# An antibody Fv against UPF0102 protein PEDI_26460 from Persicobacter

Target sequence: MATNFNSKNKQFGQLGEAIAKEHLQKLGYKILDANFRYRRGEVDLICQDGTFMVFVEVKTRYNAAYGYPEQALGRKQFRQIQAVAAHYLQVKRWKGPIRFDVVAVLFYPRQEIRVFKDFFL

Starting Fv (heavy chain HC and light chain LC, each numbered sequentially): VH: QVQLVESGGGVVQPGRSLRLSCAASGFTGYFARYHWVRQAPGKGLEWVALIKVPNGRKYYADSVKGRFTISRDNSKNTVYLQVNTLRAEDTALYYCARFELEIIGDDDLENDYWGQGTLVTVSS VL: QSVLTQPPSVSAAPGQMVTISCSGSSSNLALDDVSWYQHLPGTAPKLLIYDNNQRYSGIPDRFSGSKSGTSVTLGITGLQTGDEADYYCGTRDTRLRRWVFGGGTKLTVL

Predicted starting complex, target first:
């Protein structure tokens, strides 16, 4: 029972990430990496948008019953994303501007995709 | 040794300008948030402005928007607050701070740091 | 007037306990990420609690934080005369993209 629940959530999240990736490409983002991991953290997508290297977190919900997907993101999750990003930037020796975006994917009542540029304060 | 040191406060007439400086030293983290926070006499803490490092995004309180400009000189590791068109209500002790605990490495959090403040007095 | 509401003052005797509330007037306030600051006269503000209930390094365990509904609370037990200070909650307004401090609470230890 728990295993089936986790498998369905993983598949649901993977579908949301695929949708986000395709949407960002249509907006002109170039995908550089996906599901990049460092130690205990992960960044869902790493992209280039113009001169910016962009670290993207994808949040997915079936519906908005418990609020919109991006409302669940706080400072603790952001710190984890930042740690992975700092490593990636060092490895790539990137010296240009950077940004942290969020893509919210909502499936019901109709598929809705929102892109939040520079989401975290 | 990690520290933030403010300077540039003083006594000025209404309508004049000052440039406040915040010299940062000893910090090693890639990311940072530099805030200006002020306290007027007999009042509470009021957040004023933020500049994010490295992306350079800037945010302001409504009370100072259009009059104050936050900036950073990367070569000197110094954050500035240009305070223009000063009014009596801008009289305050101005703090430079790094808070909201940033990542400085693998899972390590930066300590919370505040300077000692620099006093701005707007008086005719 | 701050969108984060705190009582203007609280008081208690040494050894007793106080709580200081912080409540937001807007759903845009990040009430899961509240920080608490102690401000002693003549010094810079000092972080006590972050992320609602995480004690900052070096802060004694008689300081605690919690959240119930839209109200966030700082608790101080075993009051000492050195705890007499102003206390501020702070967090982000996620829509307006700003930091906000509460109006502050003066703690008197009698």
């Amino acid at each position: 029972m728990a295993t089936n629940f986790n498998s369905k959530n993983k598949q649901f999240g993977q579908l949301g990430e695929a949708i986000a990736k395709e949407h960002l490409q249509k907006l002109g983002y170039k995908i550089l990496d996906a599901n990049f991991r460092y130690r205990r953290g992960e960044v869902d997508l790493i992209c280039q948008d113009g001169t910016f290297m962009v670290f993207v977190e994808v949040k997915t919900r079936y519906n908005a019953a418990y609020g919109y997907p991006e409302q669940a993101l706080g400072r603790k999750q952001f710190r984890q994303i930042q740690a992975v990003a700092a490593h990636y930037l060092q490895v790539k020796r990137w010296k240009g501007p950077i940004r942290f975006d969020v893509v919210a994917v909502l499936f019901y009542p109709r598929q809705e995709i929102r892109v939040f540029k520079d989401f975290f304060l | 040794q990690v520290q933030l040191v403010e300077s540039g406060g003083g006594v000025v007439q209404p309508g004049r300008s000052l440039r406040l400086s915040c010299a940062a030293s000893g910090f090693t983290g890639y990311f940072a948030r530099y805030h200006w926070v002020r306290q007027a006499p007999g009042k509470g803490l009021e957040w004023v402005a933020l500049i994010k490092v490295p992306n350079g995004r800037k945010y302001y309180a409504d009370s100072v928007k259009g009059r104050f400009t936050i900036s950073r000189d990367n070569s000197k590791n110094t954050v500035y607050l240009q305070v223009n068109t000063l009014r009596a209500e801008d009289t305050a002790l101005y703090y430079c701070a790094r808070f909201e605990l940033e990542i400085i490495g693998d899972d390590d959090l930066e300590n919370d740091y505040w300077g000692q403040g620099t006093l701005v007095t707007v008086s005719s | 007037q701050s969108v984060l509401t705190q009582p203007p003052s609280v008081s208690a005797a040494p050894g007793q306990m106080v709580t200081i509330s912080c409540s937001g007037s807007s759903s845009n306030l990040a009430l899961d990420d509240v920080s608490w600051y102690q401000h002693l006269p003549g010094t810079a503000p000092k972080l006590l609690i972050y992320d609602n209930n995480q004690r900052y390094s070096g802060i004694p365990d008689r300081f605690s934080g919690s959240k119930s509904g839209t109200s966030v609370t700082l608790g101080i037990t075993g009051l000492q005369t050195g705890d007499e200070a102003d206390y501020y909650c702070g967090t982000r307004d996620t829509r307006l993209r700003r930091w906000v401090f509460g109006g502050g609470t003066k703690l008197t230890v009698l």

All complexes are modeled, and all binding outcomes are predictions rather than measurements.

## HC p.Tyr59Trp, HC p.Glu100Pro, LC p.Tyr50Trp

Per the model, these mutations probably lower affinity relative to the starting parent sequence. HC Trp59 in CDR-H2 loses tyrosine's hydrogen bond to target Asp118, and HC Pro100 in CDR-H3 loses the salt bridge to target Arg75. Framework LC Trp50 packs against target Arg79, apparently too little compensation, and the pose shifts.

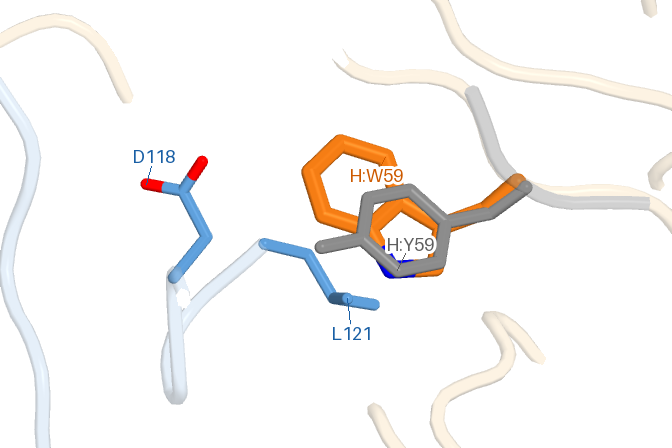
HC p.Tyr59Trp near target Asp118 and Leu121, old binder overlaid on the new pose, with the old side chain gray, the new orange and target residues blue. Throughout, dashed lines are the polar contacts of just the one model drawn; the discussion ignores those that don't recur across predictions.

## HC p.Pro54Tyr, HC p.Asp107Tyr

Introduce this pair and predicted binding improves. HC Pro54 in CDR-H2 only packed against target Ile98; tyrosine adds a backbone-to-backbone hydrogen bond there and reaches Phe100. Replacing proline frees a backbone NH, which may explain that bond. HC Tyr107, at a previously unengaged CDR-H3 position, packs against target Arg40 and Ala83 and hydrogen-bonds to the Gly41 backbone. Both mutations enter the parent sequence.

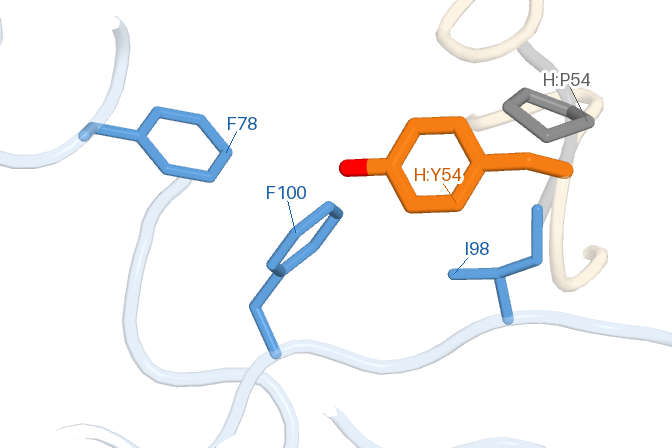
HC p.Pro54Tyr near target Phe78, Ile98 and Phe100.

## HC p.Tyr30Leu, HC p.Leu101Tyr, LC p.Arg97Gly

According to the prediction, this set makes the binder worse at holding the target. HC Leu30 in CDR-H1 preserves packing against target Ala86 and Leu89, while HC Tyr101 trades a backbone hydrogen bond to target Arg79 for packing. The likeliest cost lies in CDR-L3, where LC Gly97 forfeits arginine's salt bridge to target Asp118 and hydrogen bonds to the Asp118 and Phe119 backbone.

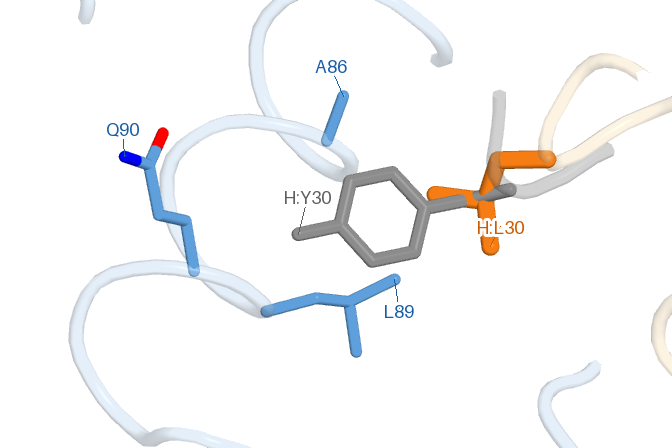
HC p.Tyr30Leu near target Ala86, Leu89 and Gln90.

## HC p.Leu101Trp, LC p.Asp33Tyr

For this pair, the computed call is weaker binding. HC Trp101 packs against target Arg75 and Phe78 but loses the hydrogen bond to Arg79. In CDR-L1, LC Tyr33 gives up aspartate's hydrogen bond to the target Arg75 backbone and lies against Leu73 and Gly74. The pose shifts, perhaps to accommodate the rings.

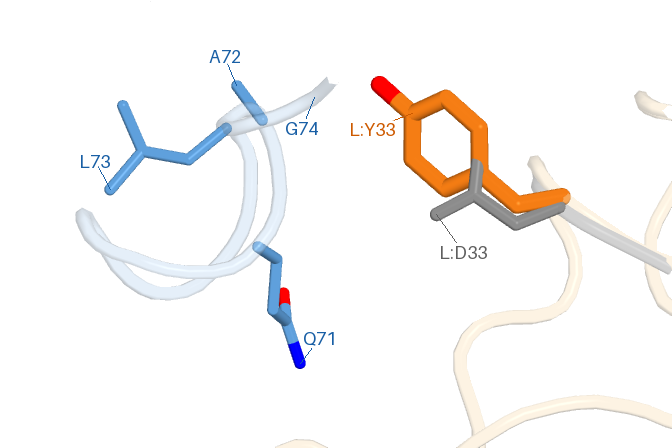
LC p.Asp33Tyr near target Gln71 through Gly74, with the old binder overlaid on the new pose.

## HC p.Tyr30Arg, HC p.Tyr54Arg, HC p.Tyr107Phe

For this binder, the combination is predicted to hinder binding. HC Arg30 exchanges helix packing for hydrogen bonds to the target Trp94 and Gly96 backbone. HC Arg54 keeps tyrosine's contacts and adds a salt bridge to target Asp118. HC Phe107, lacking the hydroxyl, loses the bond to target Gly41 and only grazes Arg40. Which change dominates is unresolved.

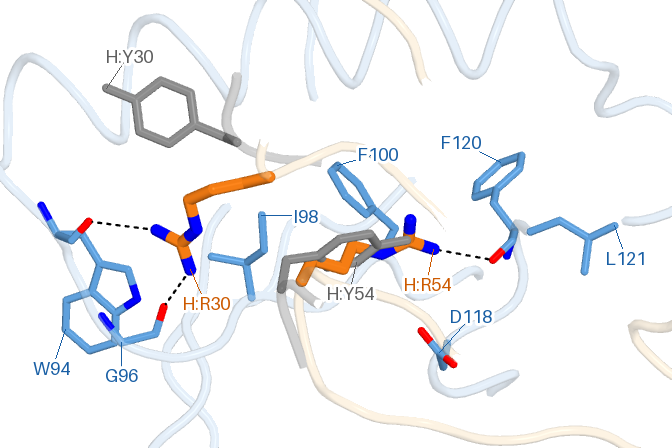
HC p.Tyr54Arg and HC p.Tyr30Arg near target Trp94, Gly96, Ile98, Phe100 and Asp118.

## HC p.Asp106Ser, LC p.Asp51Ser

In this variant, the modeled interaction is greatly weakened. HC Asp106 in CDR-H3 pairs with target Arg39 and hydrogen-bonds to Tyr38, while LC Asp51 in CDR-L2 pairs with target Arg79. The neutral serines sustain none of these bonds, suggesting that this basic surface needs acidic partners.

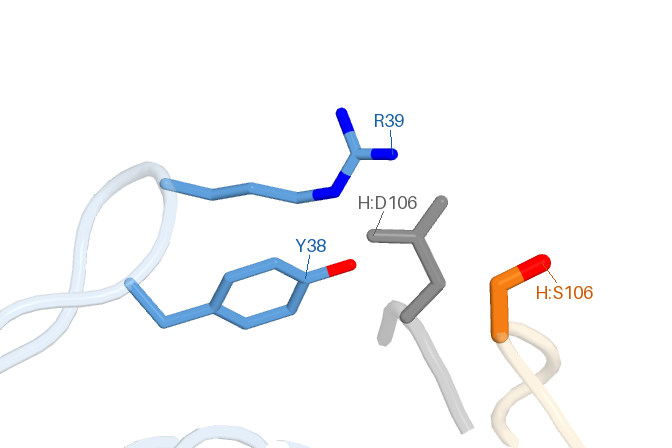
HC p.Asp106Ser near target Tyr38 and Arg39.

## HC p.Tyr30His, HC p.Tyr54Trp, LC p.Tyr50Asn

Per the model, these mutations probably leave affinity about unchanged, and the parent sequence stays. HC His30 loses contact with target Ala86 and Leu89. HC Trp54 keeps the backbone bond to target Ile98 and extends its packing to Phe78, possibly offsetting that loss. LC position 50 remains peripheral.

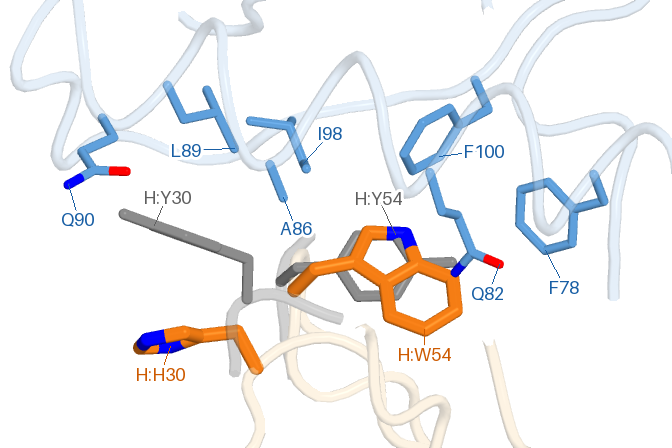
HC p.Tyr54Trp and HC p.Tyr30His near target Phe78, Ala86, Leu89, Ile98 and Phe100.

## HC p.Asp106Leu, LC p.Arg92Tyr

Introduce these two and predicted binding declines sharply. LC Tyr92 in CDR-L3 removes a positive charge beside target Arg75 and packs against Phe120 instead. HC Leu106, like serine before it, loses the bonds to target Tyr38 and Arg39. Two large losses now implicate HC Asp106, although neither isolates it.

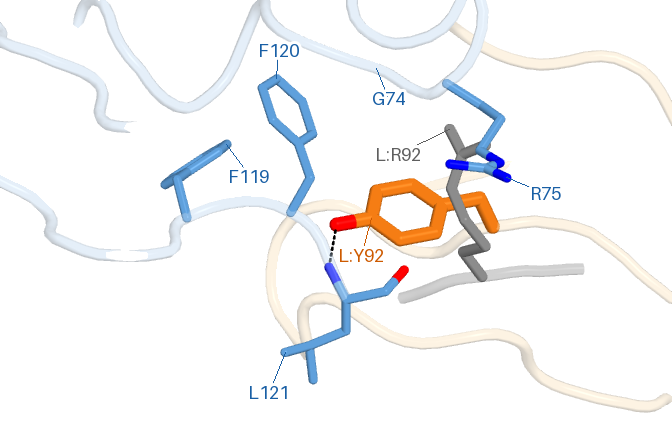
LC p.Arg92Tyr near target Arg75, Phe120 and Leu121, with the old binder overlaid on the new pose.

## HC p.Tyr30Arg, HC p.Tyr54Gly, LC p.Arg92Pro

According to the prediction, this set makes the binder better at holding the target. HC Arg30 leaves target Ala86 and Leu89, again bonds to the Trp94 and Gly96 backbone, and packs against Ile98. HC Gly54 retains the backbone bond to target Ile98, so the ring appears dispensable. LC Pro92 packs against target Arg75 without arginine's like charge, plausibly easing repulsion. All three enter the parent sequence, their separate contributions unknown.

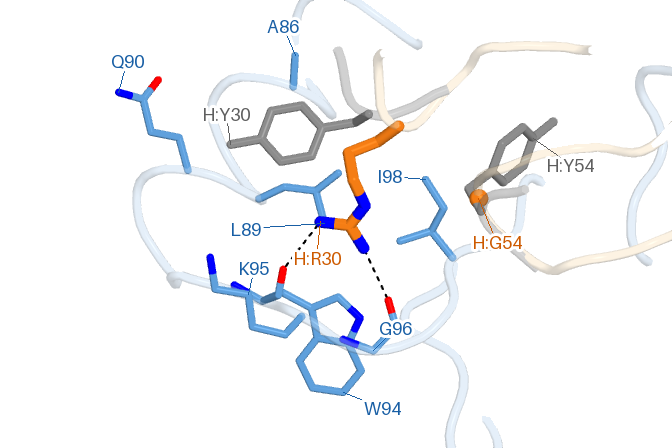
HC p.Tyr30Arg and HC p.Tyr54Gly near target Ala86, Leu89, Trp94, Gly96 and Ile98.

## HC p.Leu50Gln, LC p.Arg97Lys, LC p.Arg98Asn

Here the computed call is weaker binding. HC Gln50 still packs against target Leu121, LC Lys97 keeps the bonds to the target Asp118 and Phe119 backbone, and LC Asn98 stays marginal. These contacts do not explain the decline, though HC Arg33 in CDR-H1 loses its hold on target Phe78 and Leu121.

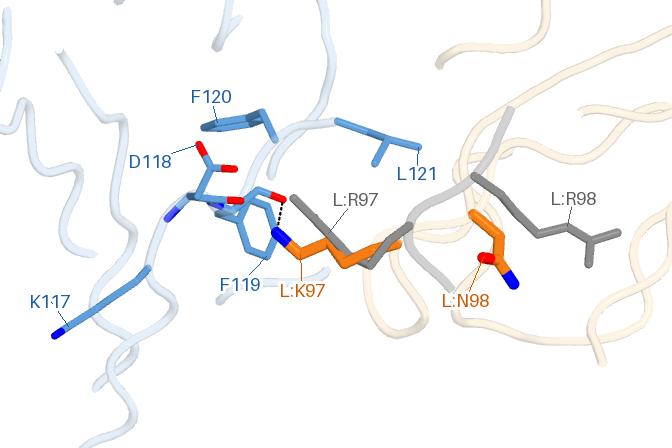
LC p.Arg97Lys and LC p.Arg98Asn near target Lys117 through Leu121.

## LC p.Asp33Glu, LC p.Asp51Glu

For this binder, lengthening both acids is predicted to hinder binding. LC Glu33 gains a salt bridge to target Arg75 but loses the hydrogen bond to its backbone and the packing against Gly74. LC Glu51 still pairs with target Arg79. With charge conserved, aspartate's shorter reach may matter.

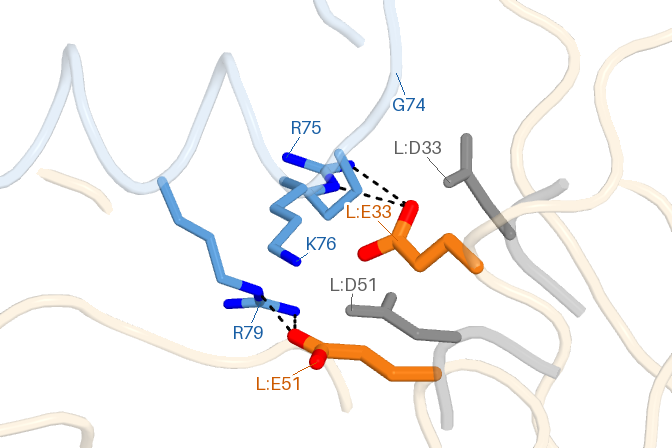
LC p.Asp33Glu and LC p.Asp51Glu near target Gly74, Arg75, Lys76 and Arg79.

## HC p.Lys52Met, HC p.Leu101Asp

In this variant, the modeled interaction is much weaker. HC Asp101 adds salt bridges to target Arg75 and Arg79 and a hydrogen bond to Gln82. However, uncharged HC Met52 in CDR-H2 loses lysine's salt bridge to target Asp118, bond to the Phe120 backbone and packing against Leu121, which probably outweighs those additions.

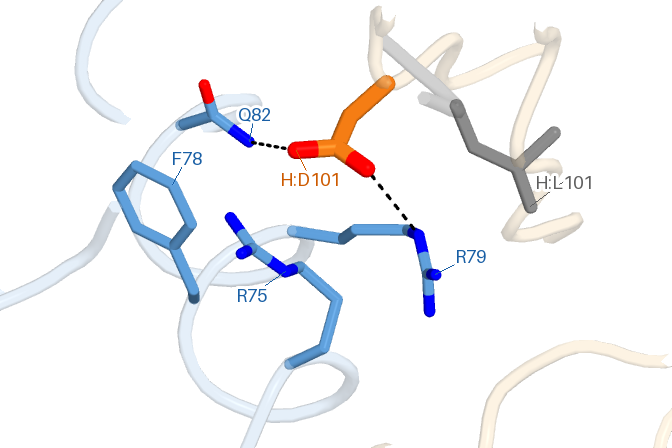
HC p.Leu101Asp near target Arg75, Phe78, Arg79 and Gln82.

## HC p.Leu101Asn, LC p.Tyr50Leu

Per the model, this pair probably lowers affinity. HC Asn101 keeps leucine's packing against target Arg79 and adds a hydrogen bond to Gln82, while LC Leu50, like tyrosine, only brushes target Arg79. The contacts offer no clear explanation, although HC Arg33 again leaves target Phe78.

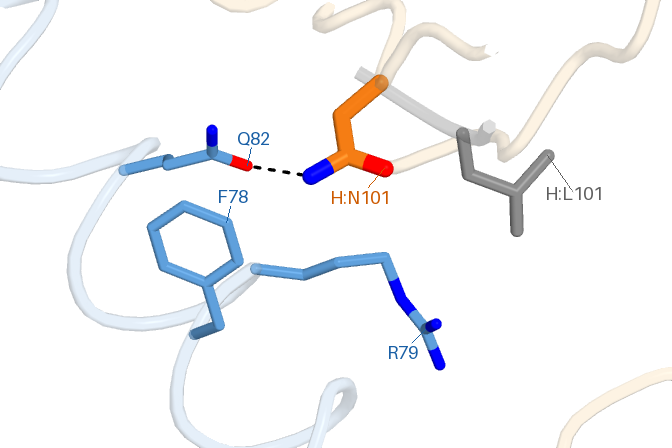
HC p.Leu101Asn near target Phe78, Arg79 and Gln82.

## HC p.Glu100Pro, HC p.Ile103Asp, LC p.Asp33Tyr

Introduce all three and predicted binding falls steeply. HC Pro100 loses the salt bridge to target Arg75, and LC Tyr33 the hydrogen bond to its backbone. HC Asp103 abandons isoleucine's packing against target Arg79, Gln82 and Ala83, suggesting that this helix patch prefers a hydrophobic partner despite the nearby positive charge.

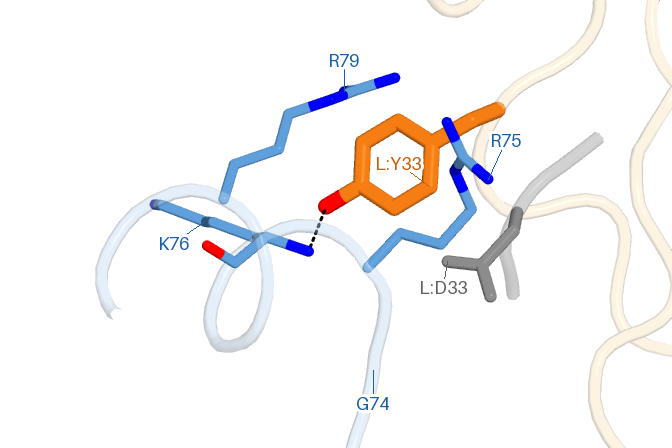
LC p.Asp33Tyr near target Gly74, Arg75, Lys76 and Arg79.

## HC p.Arg57Ser, HC p.Ile103Phe

According to the prediction, these mutations make the binder about as good at holding the target, and the parent sequence stays. HC Ser57 in CDR-H2 removes a like charge near target Arg99 and replaces packing against Asp118 with a hydrogen bond. HC Phe103 trades target Arg79 for Ala86 while keeping Gln82 and Ala83, apparently an acceptable hydrophobic substitute.

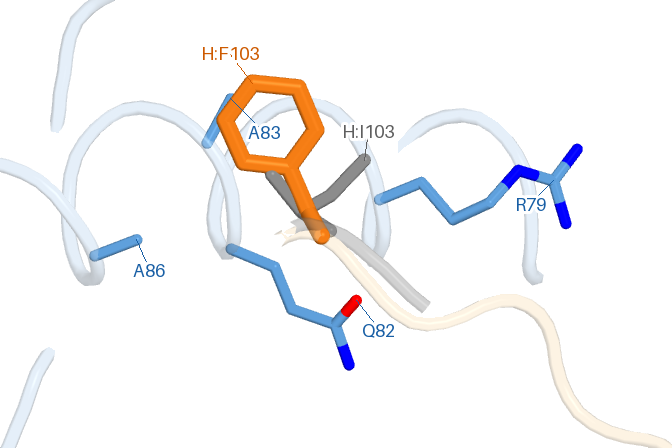
HC p.Ile103Phe near target Arg79, Gln82, Ala83 and Ala86.

## HC p.Phe31Arg, LC p.Asp33Ile

The computed call for this pair is far weaker binding. HC Phe31 in CDR-H1 nestles between a target helix (Gln82, Ala85, Ala86, Leu89) and strand (Ile98, Phe100). Arginine retains only the Ile98 contact, probably because its charge suits this largely nonpolar site poorly. LC Ile33 disengages from target Gly74 and Arg75, and the pose shifts.

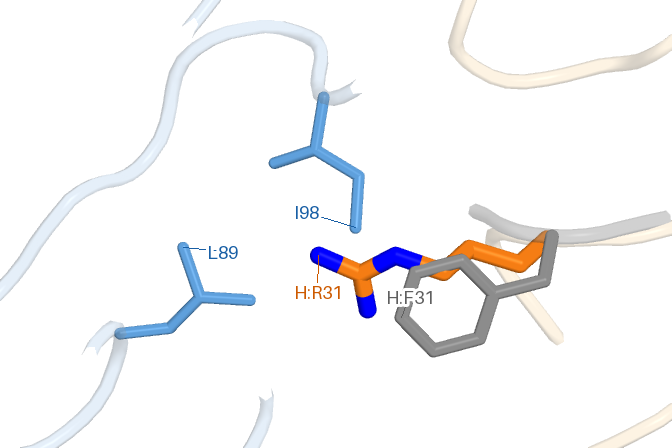
HC p.Phe31Arg near target Leu89 and Ile98, with the old binder overlaid on the new pose.

## LC p.Pro92Tyr, LC p.Trp99Phe

For this binder, these CDR-L3 mutations are predicted to hinder binding. LC Tyr92 keeps contact with target Arg75 and adds Leu121, while LC Phe99 loses tryptophan's faint contact with both. The cost may be indirect, since HC Glu100 loses its salt bridge to target Arg75 and HC Leu50 leaves target Leu121.

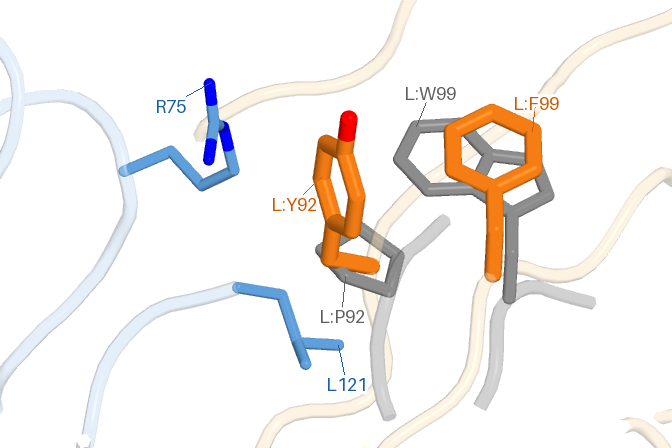
LC p.Pro92Tyr and LC p.Trp99Phe near target Arg75 and Leu121.

## Final design and target preferences

The best design carries HC p.Tyr30Arg, HC p.Pro54Gly, HC p.Asp107Tyr and LC p.Arg92Pro. Its predicted binding is far better than the starting Fv's, and its interface is modeled confidently, although HC Tyr107 no longer makes steady contact.

Final sequence: VH: QVQLVESGGGVVQPGRSLRLSCAASGFTGRFARYHWVRQAPGKGLEWVALIKVGNGRKYYADSVKGRFTISRDNSKNTVYLQVNTLRAEDTALYYCARFELEIIGDYDLENDYWGQGTLVTVSS VL: QSVLTQPPSVSAAPGQMVTISCSGSSSNLALDDVSWYQHLPGTAPKLLIYDNNQRYSGIPDRFSGSKSGTSVTLGITGLQTGDEADYYCGTPDTRLRRWVFGGGTKLTVL

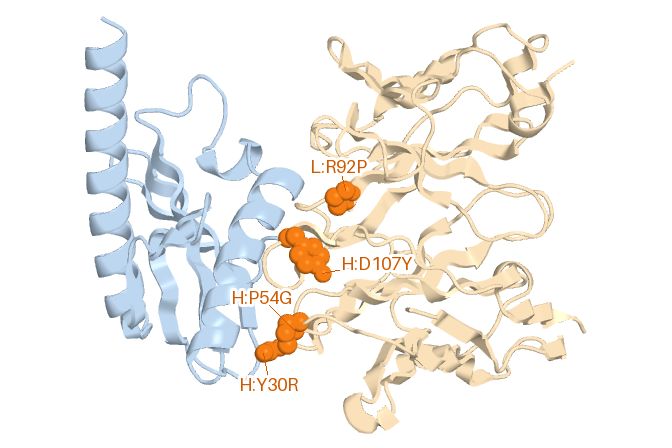
The final complex, with the target pale blue, the binder pale orange and side chains differing from the start as orange spheres.

Because mutations come in groups, preferences at single positions are inferences. The predictions favor acids facing the target's arginines: HC Asp106 at Arg39, HC Glu100 and LC Asp33 at Arg75, and LC Asp51 at Arg79. They favor hydrophobic HC Phe31 between helix and strand, and isoleucine or phenylalanine at HC position 103. The target's tail, Asp118 through Leu121, suits basic HC Arg33, HC Lys52 and LC Arg97, supported by HC Leu50 and HC Tyr59. HC position 54 appears to need a backbone able to bond with target Ile98 more than a large side chain, with HC Arg30 and LC Pro92 accompanying glycine in the best combination.

The predictions disfavor removing those charges, lengthening the LC aspartates, or placing charge at HC positions 31 and 103. Extra contacts alone are an unreliable guide: every variant replacing HC Leu101 has weaker predicted binding, even those that add salt bridges.